# Nanobody substitutions against tRNA-specific adenosine deaminase-like protein 3

The target was tRNA-specific adenosine deaminase-like protein 3 from Steinernema glaseri.

Target sequence: MSSIREVSRLFEFRTPVPGQFYPTVPRYLRLCLFRDVHNAHELADAVAEGQFHAALIRPELVFDSFHVRYAASKAMDLADSHLMTTWSVTSELVYLLYPHYSVDDALRTFGISGASRNILVAIVDDEGGHGMEEMGALINGRAVPLEELDQLVALDELQEVYALTDDELDLHDYFLSIVILEKLRAKFNALNF

Starting nanobody, numbered sequentially along the chain: QVQLQESGGGLVQAGGSLRLSCAASGSIDNIFYMGWYRQAPGKQRELVAAINGGGYTLYANSVKGRFTISRDNAANTVYLQMNSLKPEDTAVYYCNVLRTTSSGGVLDYWGQGTQVTVSS

In silico complex, binder last:
Amino acid sequence: MSSIREVSRLFEFRTPVPGQFYPTVPRYLRLCLFRDVHNAHELADAVAEGQFHAALIRPELVFDSFHVRYAASKAMDLADSHLMTTWSVTSELVYLLYPHYSVDDALRTFGISGASRNILVAIVDDEGGHGMEEMGALINGRAVPLEELDQLVALDELQEVYALTDDELDLHDYFLSIVILEKLRAKFNALNF
Amino acid sequence: QVQLQESGGGLVQAGGSLRLSCAASGSIDNIFYMGWYRQAPGKQRELVAAINGGGYTLYANSVKGRFTISRDNAANTVYLQMNSLKPEDTAVYYCNVLRTTSSGGVLDYWGQGTQVTVSS
């Protein structure tokens, strides 16, 4: 039986740069995909009450984990610069995935609901995996390799959220990933990145 | 750490051609993509063309068939060949590089921009 640390994926963003006057502190993002979730109603209530230092995201709206990593990178930059729109780096990550400007709509759209059966958990700065282990203990579901994300994508919902044309949906997956990336960049530019 | 230097901008008459270059200094391993963006006065920055590490390209509809993005991996350089230029192509053109770290994190680099002006 694999531990949640072994199944989850850890991404490192900032590394020390030789010759700088002060070291750059590394930042991390840990992602874990859960399927067959049976207690999403309890989890959604807990998210609404602010009980988690984690983003609980609908994986059906995540075409490519690169988009989550890119949004996380920008959220970390905004947090470090004290320029976030929302109250936390995790809420900021979710906000940055959404191509429009309502924080409430972003959280409602990308955040899980009581009806969710799959959850992508994102935890900023969970290098040791303790945060993800705590989340795994609370989630009544199965932790799976992140590569299973492409089995869950709901293209019709993705098309609506990102205002994709039918021609864009027919693109090879790599090109569609770039089209979605550019929707995120358009939002970032409007926020004066 | 990556630094980007654009060149090749200038003044050209409608129907003319320009070739923009973007030379990257430093480590450009693990490139997710390289791209050219443009920003006209009073408008938001928009994607013009992108090329990934495998050589696949993407173009904005407004430039398809007229612009060609390419890269020279040995010289760490990306190019934008702009043919059949129109006055509406007038903008500052920016080079962008998205790379990943060895663990898969994301780093985003921008050049300072080069002016392209197309007169009628």
């Amino acid at each position: 039986m694999s531990s949640i640390r072994e199944v989850s994926r850890l991404f490192e963003f900032r590394t020390p740069v030789p010759g700088q006057f002060y070291p750059t502190v590394p930042r991390y993002l840990r992602l874990c995909l859960f399927r067959d979730v049976h207690n999403a109603h309890e989890l959604a209530d807990a998210v609404a009450e602010g009980q988690f230092h984690a983003a609980l995201i609908r994986p059906e709206l995540v075409f490519d984990s690169f988009h989550v990593r890119y949004a996380a990178s920008k959220a970390m930059d905004l947090a470090d610069s004290h320029l976030m729109t929302t109250w936390s780096v995790t809420s900021e990550l979710v906000y940055l995935l959404y191509p429009h400007y309502s924080v409430d709509d972003a959280l409602r759209t990308f955040g899980i609901s009581g009806a969710s059966r799959n959850i992508l958990v994102a935890i900023v700065d969970d290098e040791g995996g303790h945060g993800m282990e705590e989340m795994g203990a609370l989630i009544n579901g199965r932790a799976v390799p992140l590569e299973e994300l492409d089995q869950l994508v709901a293209l019709d919902e993705l098309q609506e959220v990102y205002a994709l044309t039918d021609d864009e949906l027919d693109l090879h997956d790599y090109f569609l990933s770039i089209v979605i990336l550019e929707k995120l960049r358009a939002k970032f530019n409007a926020l004066n990145f | 750490q990556v630094q980007l230097q654009e060149s090749g901008g200038g003044l050209v008459q409608a129907g003319g051609s320009l070739r923009l270059s973007c030379a990257a200094s430093g480590s450009i391993d693990n490139i997710f993509y390289m791209g050219w963006y443009r920003q006209a006065p009073g408008k938001q920055r928009e994607l013009v063309a992108a090329i990934n590490g495998g050589g696949y390209t993407l173009y904005a509809n407004s430039v398809k068939g007229r612009f060609t993005i390419s890269r020279d991996n040995a010289a760490n350089t990306v190019y934008l060949q702009m043919n059949s230029l129109k006055p509406e192509d007038t903008a500052v053109y920016y080079c962008n590089v998205l790379r990943t770290t060895s663990s898969g994190g994301v780093l985003d680099y921008w050049g300072q921009g080069t002016q392209v002006t197309v007169s009628s």

All structures and outcomes here were computed, and none was tested by experiment.

## Mutant 1: Y33E

Y33E in CDR1 improved the modelled interface greatly, and this mutant replaced the starting design as the reference. The tyrosine had lain against target I178 and L181 and hydrogen-bonded to E182 and R185. The glutamate sat near target E182, a like-charge pairing that does not explain the gain. Elsewhere, binder Q44, R45 and T100 reached target A190, N189 and F66, respectively, while Y37 and L47 lost some packing. Removing the bulky ring may have let the nanobody settle differently.

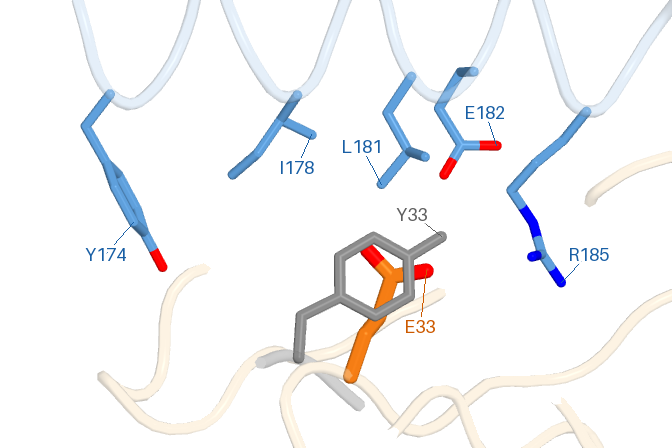
Y33E near target I178, L181, E182 and R185, with the old side chain gray, the new one orange and target residues blue. Each close-up shows one of several predicted models, with close polar atoms joined by dashes; the discussion ignores those that don't recur across predictions.

## Mutant 2: F32Y, T101S, V106I

Combining F32Y, T101S and V106I gave a poorer predicted binder, so the reference stayed. Binder Y32 kept the phenylalanine's contact with target F66, adding L181 and a hydrogen bond to S177. In CDR3, I106 reached target F13 but lacked the valine's backbone bond to S73, and S101 lost the threonine's bond to the target E12 backbone. Binder N52 also lost its bond to target Y174. These polar losses may have outweighed the added packing.

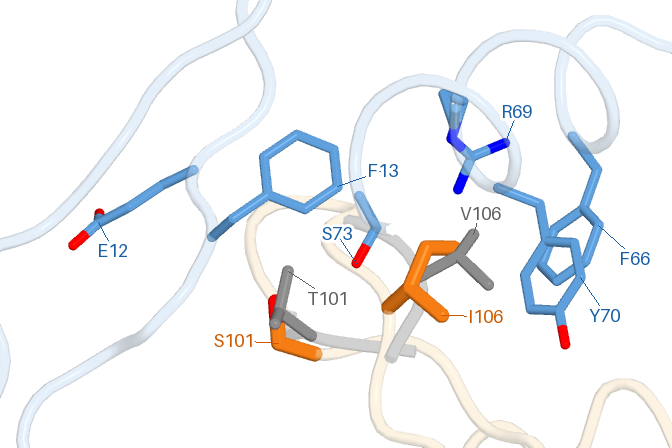
V106I and T101S near target E12, F13, F66 and Y70.

## Mutant 3: F32Y, S103K, V106I

The modelled interface deteriorated with F32Y, S103K and V106I, which were not kept. Binder S103 had hydrogen-bonded to the target E12 backbone; the lysine bonded backbone to backbone and added a salt bridge with that glutamate. Binder Y32 gained target L181, while I106 again gained F13 and lost the S73 bond. Binder R45 and L107 let go of target N189 and F13. A complementary charge pair did not ensure an overall gain.

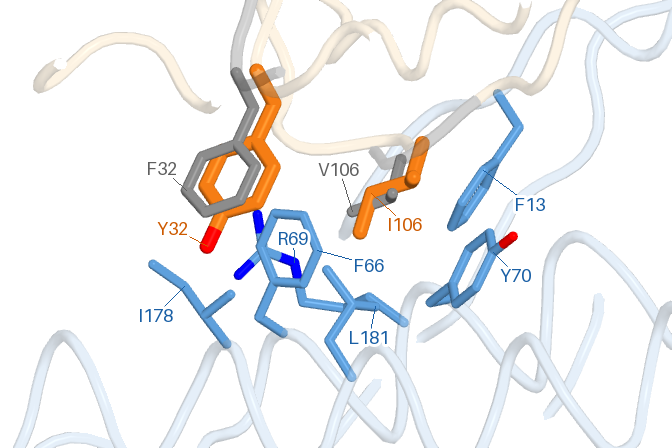
V106I and F32Y near target F13, F66, Y70 and L181.

## Mutant 4: S103K, V106I, L107E

S103K, V106I and L107E left predicted binding about the same, and the reference stood. Binder K103 and I106 behaved as in mutant 3. Binder L107 had rested against target F13 and R14, but the glutamate found no lasting partner. Binder G105 gained a backbone bond to target E12, while R45, T101 and D108 lost hydrogen bonds, so gains and losses may have cancelled.

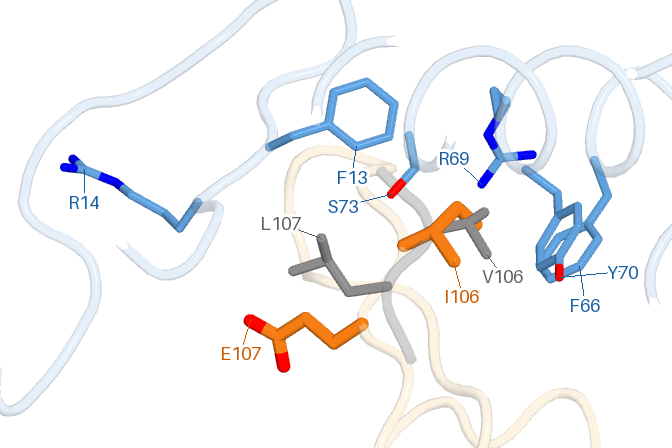
V106I and L107E near target F13, R14, F66 and Y70.

## Mutant 5: Y56F, N96W, L98W

Y56F, N96W and L98W made a far poorer predicted binder and were discarded. Binder Y56 had contacted target Y174 and F175, N96 had hydrogen-bonded to R185, and L98 had nestled against F66, Y70 and L181. The mutant could not be placed reliably on the target. Two tryptophans may have overfilled this region, though no substitution was isolated.

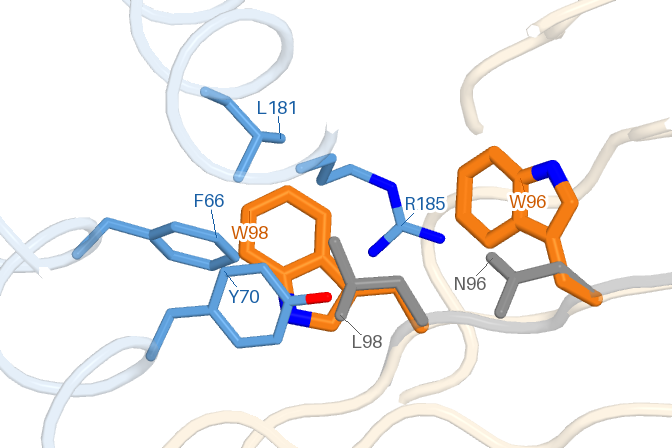
L98W and N96W laid onto the earlier design's pose, near target F66, Y70, L181 and R185.

## Mutant 6: S103N, G104F, D108Y

With S103N, G104F and D108Y, the modelled interface deteriorated sharply, leaving the reference in place. Binder S103 and G104 had hydrogen-bonded to target E12 and R69, and D108 had bonded to Y70 and formed salt bridges with K74 and R185. No dependable binding geometry emerged. Tyrosine cannot supply the aspartate's charge, and phenylalanine disfavors some backbone angles open to glycine; either could have mattered.

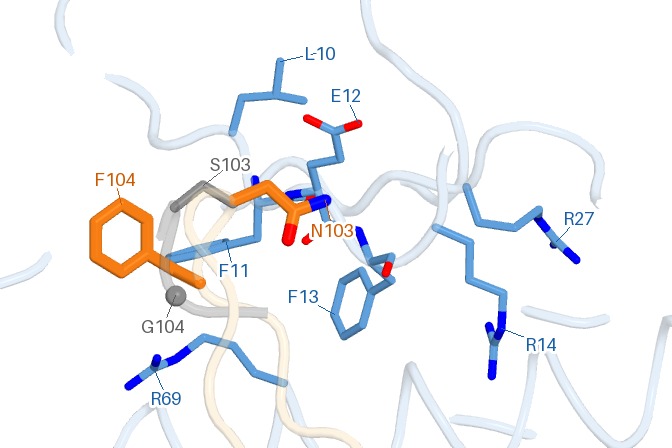
G104F and S103N laid onto the earlier design's pose, near target E12, F13 and R69.

## Mutant 7: V106I

V106I alone produced a much poorer predicted binder and was rejected. Like valine, the isoleucine touched target F66, R69 and Y70 and kept the backbone bond to S73. Binder R45 and L107 lost their contacts with target N189 and F13, but these changes hardly explain so large a drop.

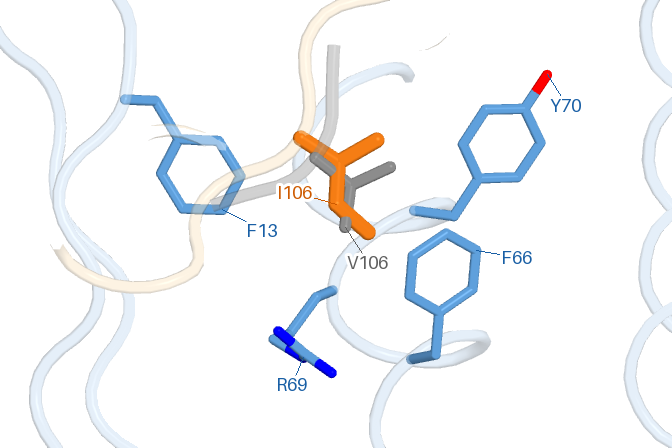
V106I near target F13, F66, R69 and Y70.

## Mutant 8: N52S

N52S in CDR2 made no appreciable difference to the modelled interface and was not adopted. Serine preserved the asparagine's hydrogen bond to target Y174 and also lay against that residue. Binder G54 gained a backbone bond to the same tyrosine, and Y37 regained packing with target R185. Either small polar side chain apparently served here.

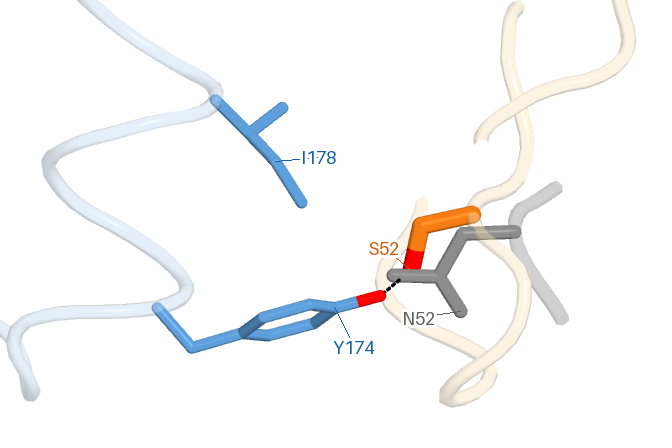
N52S near target Y174 and I178.

## Mutant 9: F32Y, N52S, T101S

Together, F32Y, N52S and T101S yielded a better predicted binder, which became the reference. Binder Y32 extended the old F66 contact to target I178 and L181 and hydrogen-bonded to D64 and S177, suggesting that tyrosine suited a greasy patch with a polar rim. Binder S52 traded the Y174 bond for contact with target I178, and S101 kept the bond to the E12 backbone. Binder V106 gained target F13 but lost its S73 bond.

Mutant 2 had differed only in carrying V106I instead of N52S, so the value of F32Y and T101S evidently depended on their company.

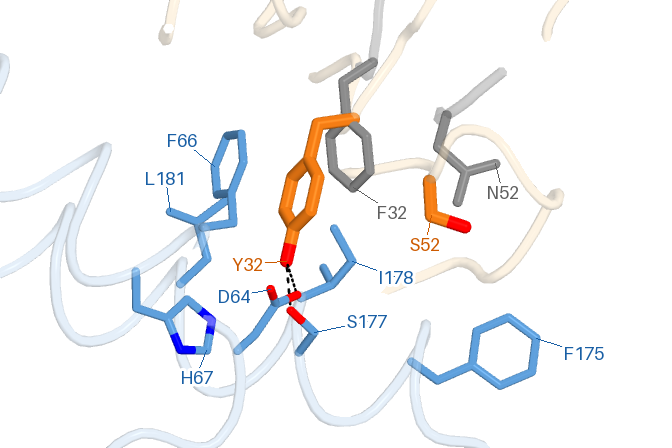
F32Y and N52S near target D64, F66, S177, I178 and L181.

## Mutant 10: G53P, S103K, V106I

Predicted binding held steady with G53P, S103K and V106I, and none was carried forward. Binder P53 touched target Y174, where glycine had made no stable contact; K103 added its salt bridge with E12, and I106 reached S73. Possibly offsetting this, binder Y32 lost its bond to target D64, E33 a salt bridge with R185, and S52 its contact with I178.

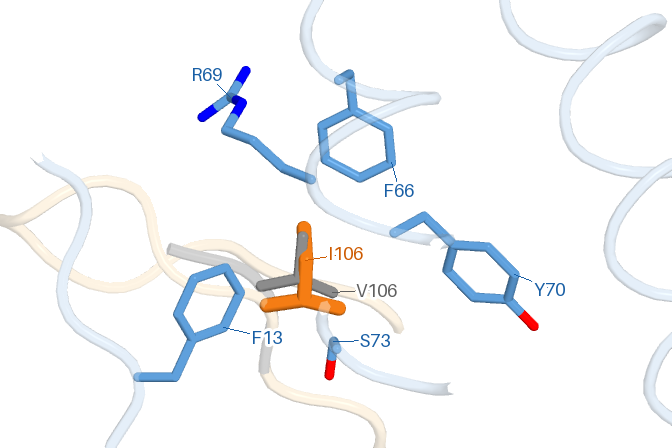
V106I near target F13, F66, R69, Y70 and S73.

## Mutant 11: V106I

This time V106I alone left the modelled interface essentially unchanged, and the reference was retained. Isoleucine kept the valine's contacts with target F13, F66, R69 and Y70 and added S73. The substitution that had been costly in mutant 7 was tolerated in this background, perhaps because the binder's S73 backbone bond had already gone and CDR3 sat differently.

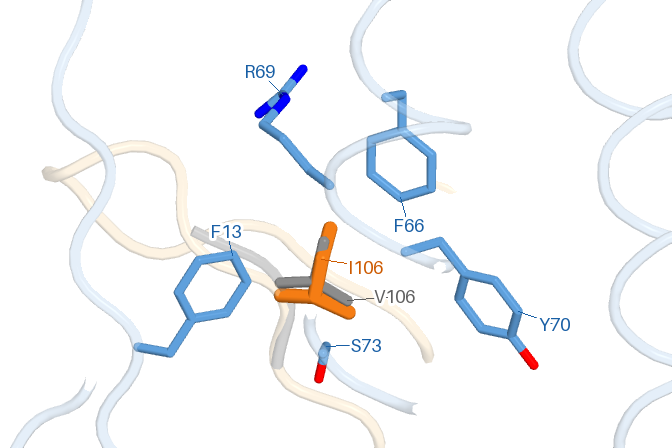
V106I near target F13, F66, Y70 and S73.

## Mutant 12: S52Q, S101T, G105N

S52Q, S101T and G105N caused a severe deterioration of the modelled interface and were dropped. Binder S52 had contacted target I178, S101 had bonded to the E12 backbone, and G105 had only grazed F11, E12 and F13. The mutant's placement was uncertain. Since earlier references had carried T101, a longer residue at 52 or the loss of glycine at 105 seemed likelier causes.

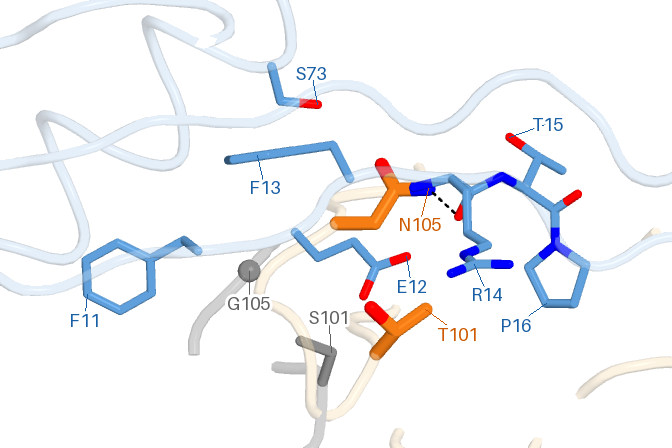
G105N and S101T near target F11, E12 and F13.

## Mutant 13: I28L, S103K, V106I

The modelled interface improved with I28L, S103K and V106I, making this mutant the reference. Neither residue at binder position 28 held a steady target contact. Binder K103 replaced the serine's bond with backbone pairing, packing and a salt bridge at target E12, and I106 added S73. Binder G105 and I31 gained backbone bonds to target E12 and Y174, respectively.

S103K and V106I had brought no gain alongside G53P in mutant 10. Leucine may have helped indirectly by reshaping CDR1, or proline may have masked a benefit.

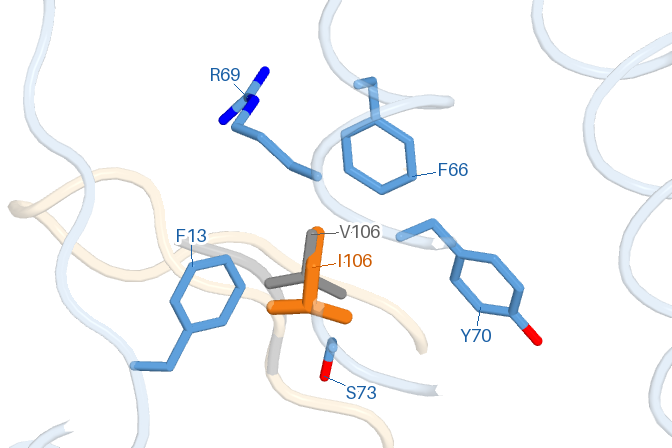
V106I near target F13, R69, Y70 and S73.

## Mutant 14: I106W

I106W was a far poorer predicted binder and was set aside. Tryptophan touched the same target residues as isoleucine: F13, F66, R69, Y70 and S73. However, binder I31 lost its bond to target Y174, L98 left L181, and T100 left F66. The large ring probably pushed other parts of the interface apart.

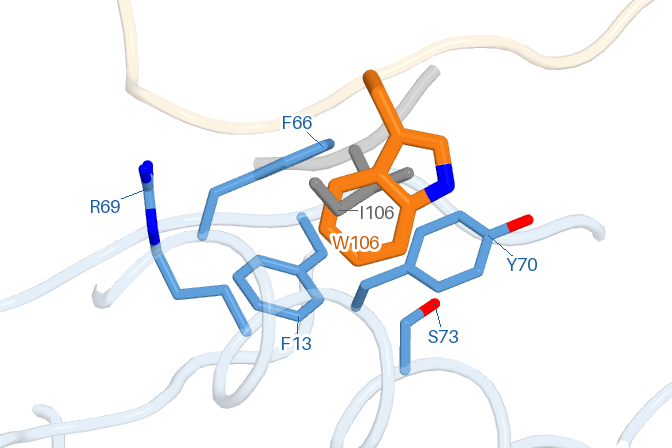
I106W near target F13, F66, R69, Y70 and S73.

## Mutant 15: N96S, L98G, G105K

Introducing N96S, L98G and G105K greatly weakened predicted binding, so the reference remained. Binder N96 had bonded to target R185, L98 had covered F66 and L181, and G105 had paired with the E12 backbone. No trustworthy complex was obtained. Stripping away the leucine could have left a cavity, but the other substitutions may share responsibility.

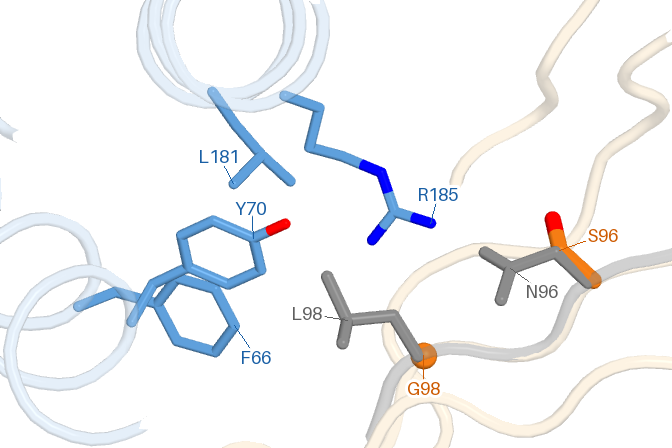
L98G and N96S laid onto the earlier design's pose, near target F66, L181 and R185.

## Mutant 16: K103I

After K103I, the modelled interface deteriorated steeply, and lysine was kept. Isoleucine still touched target E12 but lost both the salt bridge and the backbone bond. Binder G105 also lost its bond to E12, I31 its bond to target Y174, and I106 its contact with Y70. Because uncharged serine had served earlier, disturbed backbone pairing probably mattered as well as charge.

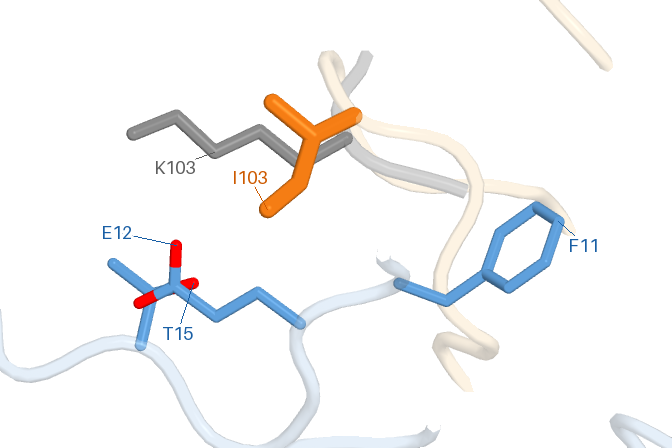
K103I near target F11, E12 and T15.

## Mutant 17: G54Y, N96D, K103Y

G54Y, N96D and K103Y resulted in a poorer predicted binder that did not displace the reference. Binder Y54 lay against target Y174, which glycine had merely brushed, and D96 turned the hydrogen bond with R185 into a salt bridge. Binder Y103 lost the E12 salt bridge, and I31 its Y174 bond. Unlike I103, Y103 preserved the backbone pairing, which may explain the milder decline.

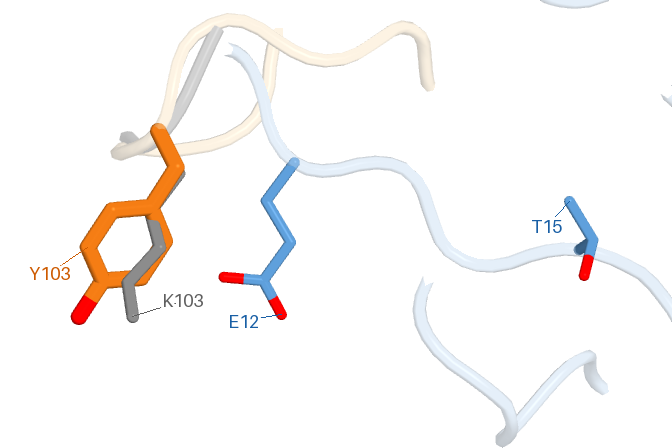
K103Y near target E12 and T15.

## Mutant 18: E33R, N96E, L98M

Predicted binding fell heavily with E33R, N96E and L98M, and the substitutions were not retained. Binder E33 had contacted target I178 and E182, N96 had bonded to R185, and L98 had touched F66 and L181. Although the new charges looked complementary to target E182 and R185, the mutant found no convincing position. Longer side chains may have crowded this region.

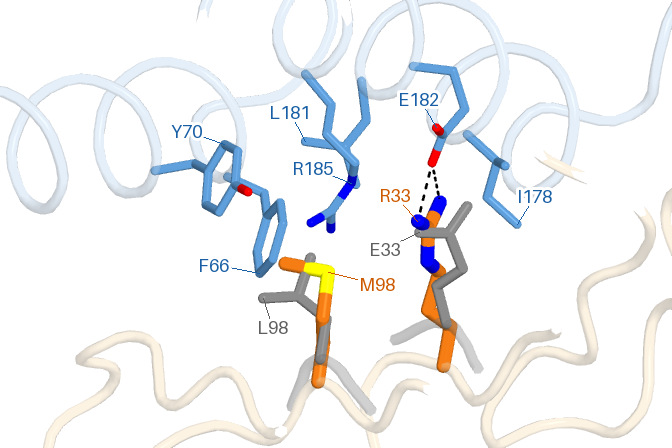
E33R and L98M near target F66, L181, E182 and R185.

## The resulting design

Mutant 13 was the best design and a far better predicted binder than the start. It carried I28L, F32Y, Y33E, N52S, T101S, S103K and V106I.

Final sequence: QVQLQESGGGLVQAGGSLRLSCAASGSLDNIYEMGWYRQAPGKQRELVAAISGGGYTLYANSVKGRFTISRDNAANTVYLQMNSLKPEDTAVYYCNVLRTSSKGGILDYWGQGTQVTVSS

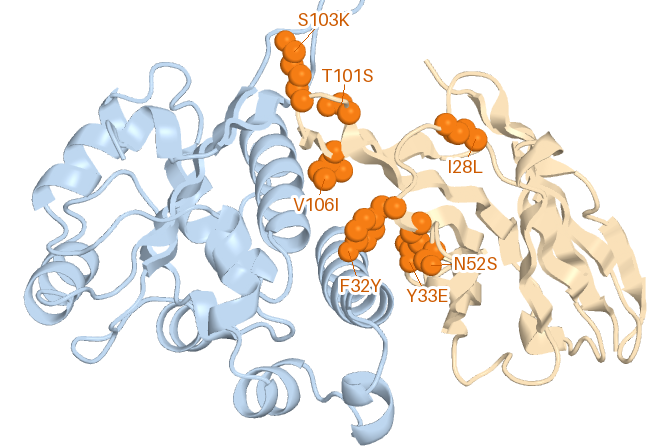
The final complex, with the target pale blue, the binder pale orange and side chains differing from the start as orange spheres.

## What the predictions favored

The predictions favored moderate-sized hydrophobic residues against the target's helices: leucine at binder 98 for target F66 and L181, and valine or isoleucine, depending on background, at 106 for F13, F66 and Y70. Tyrosine at binder 32 combined packing with a bond to target S177, while glutamate clearly outperformed tyrosine at 33. Nearby, binder Y56 covered target L171, F175 and V179, and a small polar residue sufficed at 52.

Polar contacts completed the modelled interface. Binder Y37 and N96 hydrogen-bonded to target R185, and D108 supplied negative charge for K74 and R185. At the target's E12 strand, the predictions favored lysine at binder 103, with glycines at 104 and 105 bonding through their backbones to target R69 and E12.

They disfavored tryptophan at binder 106 and isoleucine at 103. Every combination replacing binder L98, G104 or G105 also fared much worse, although none of those substitutions was tested alone.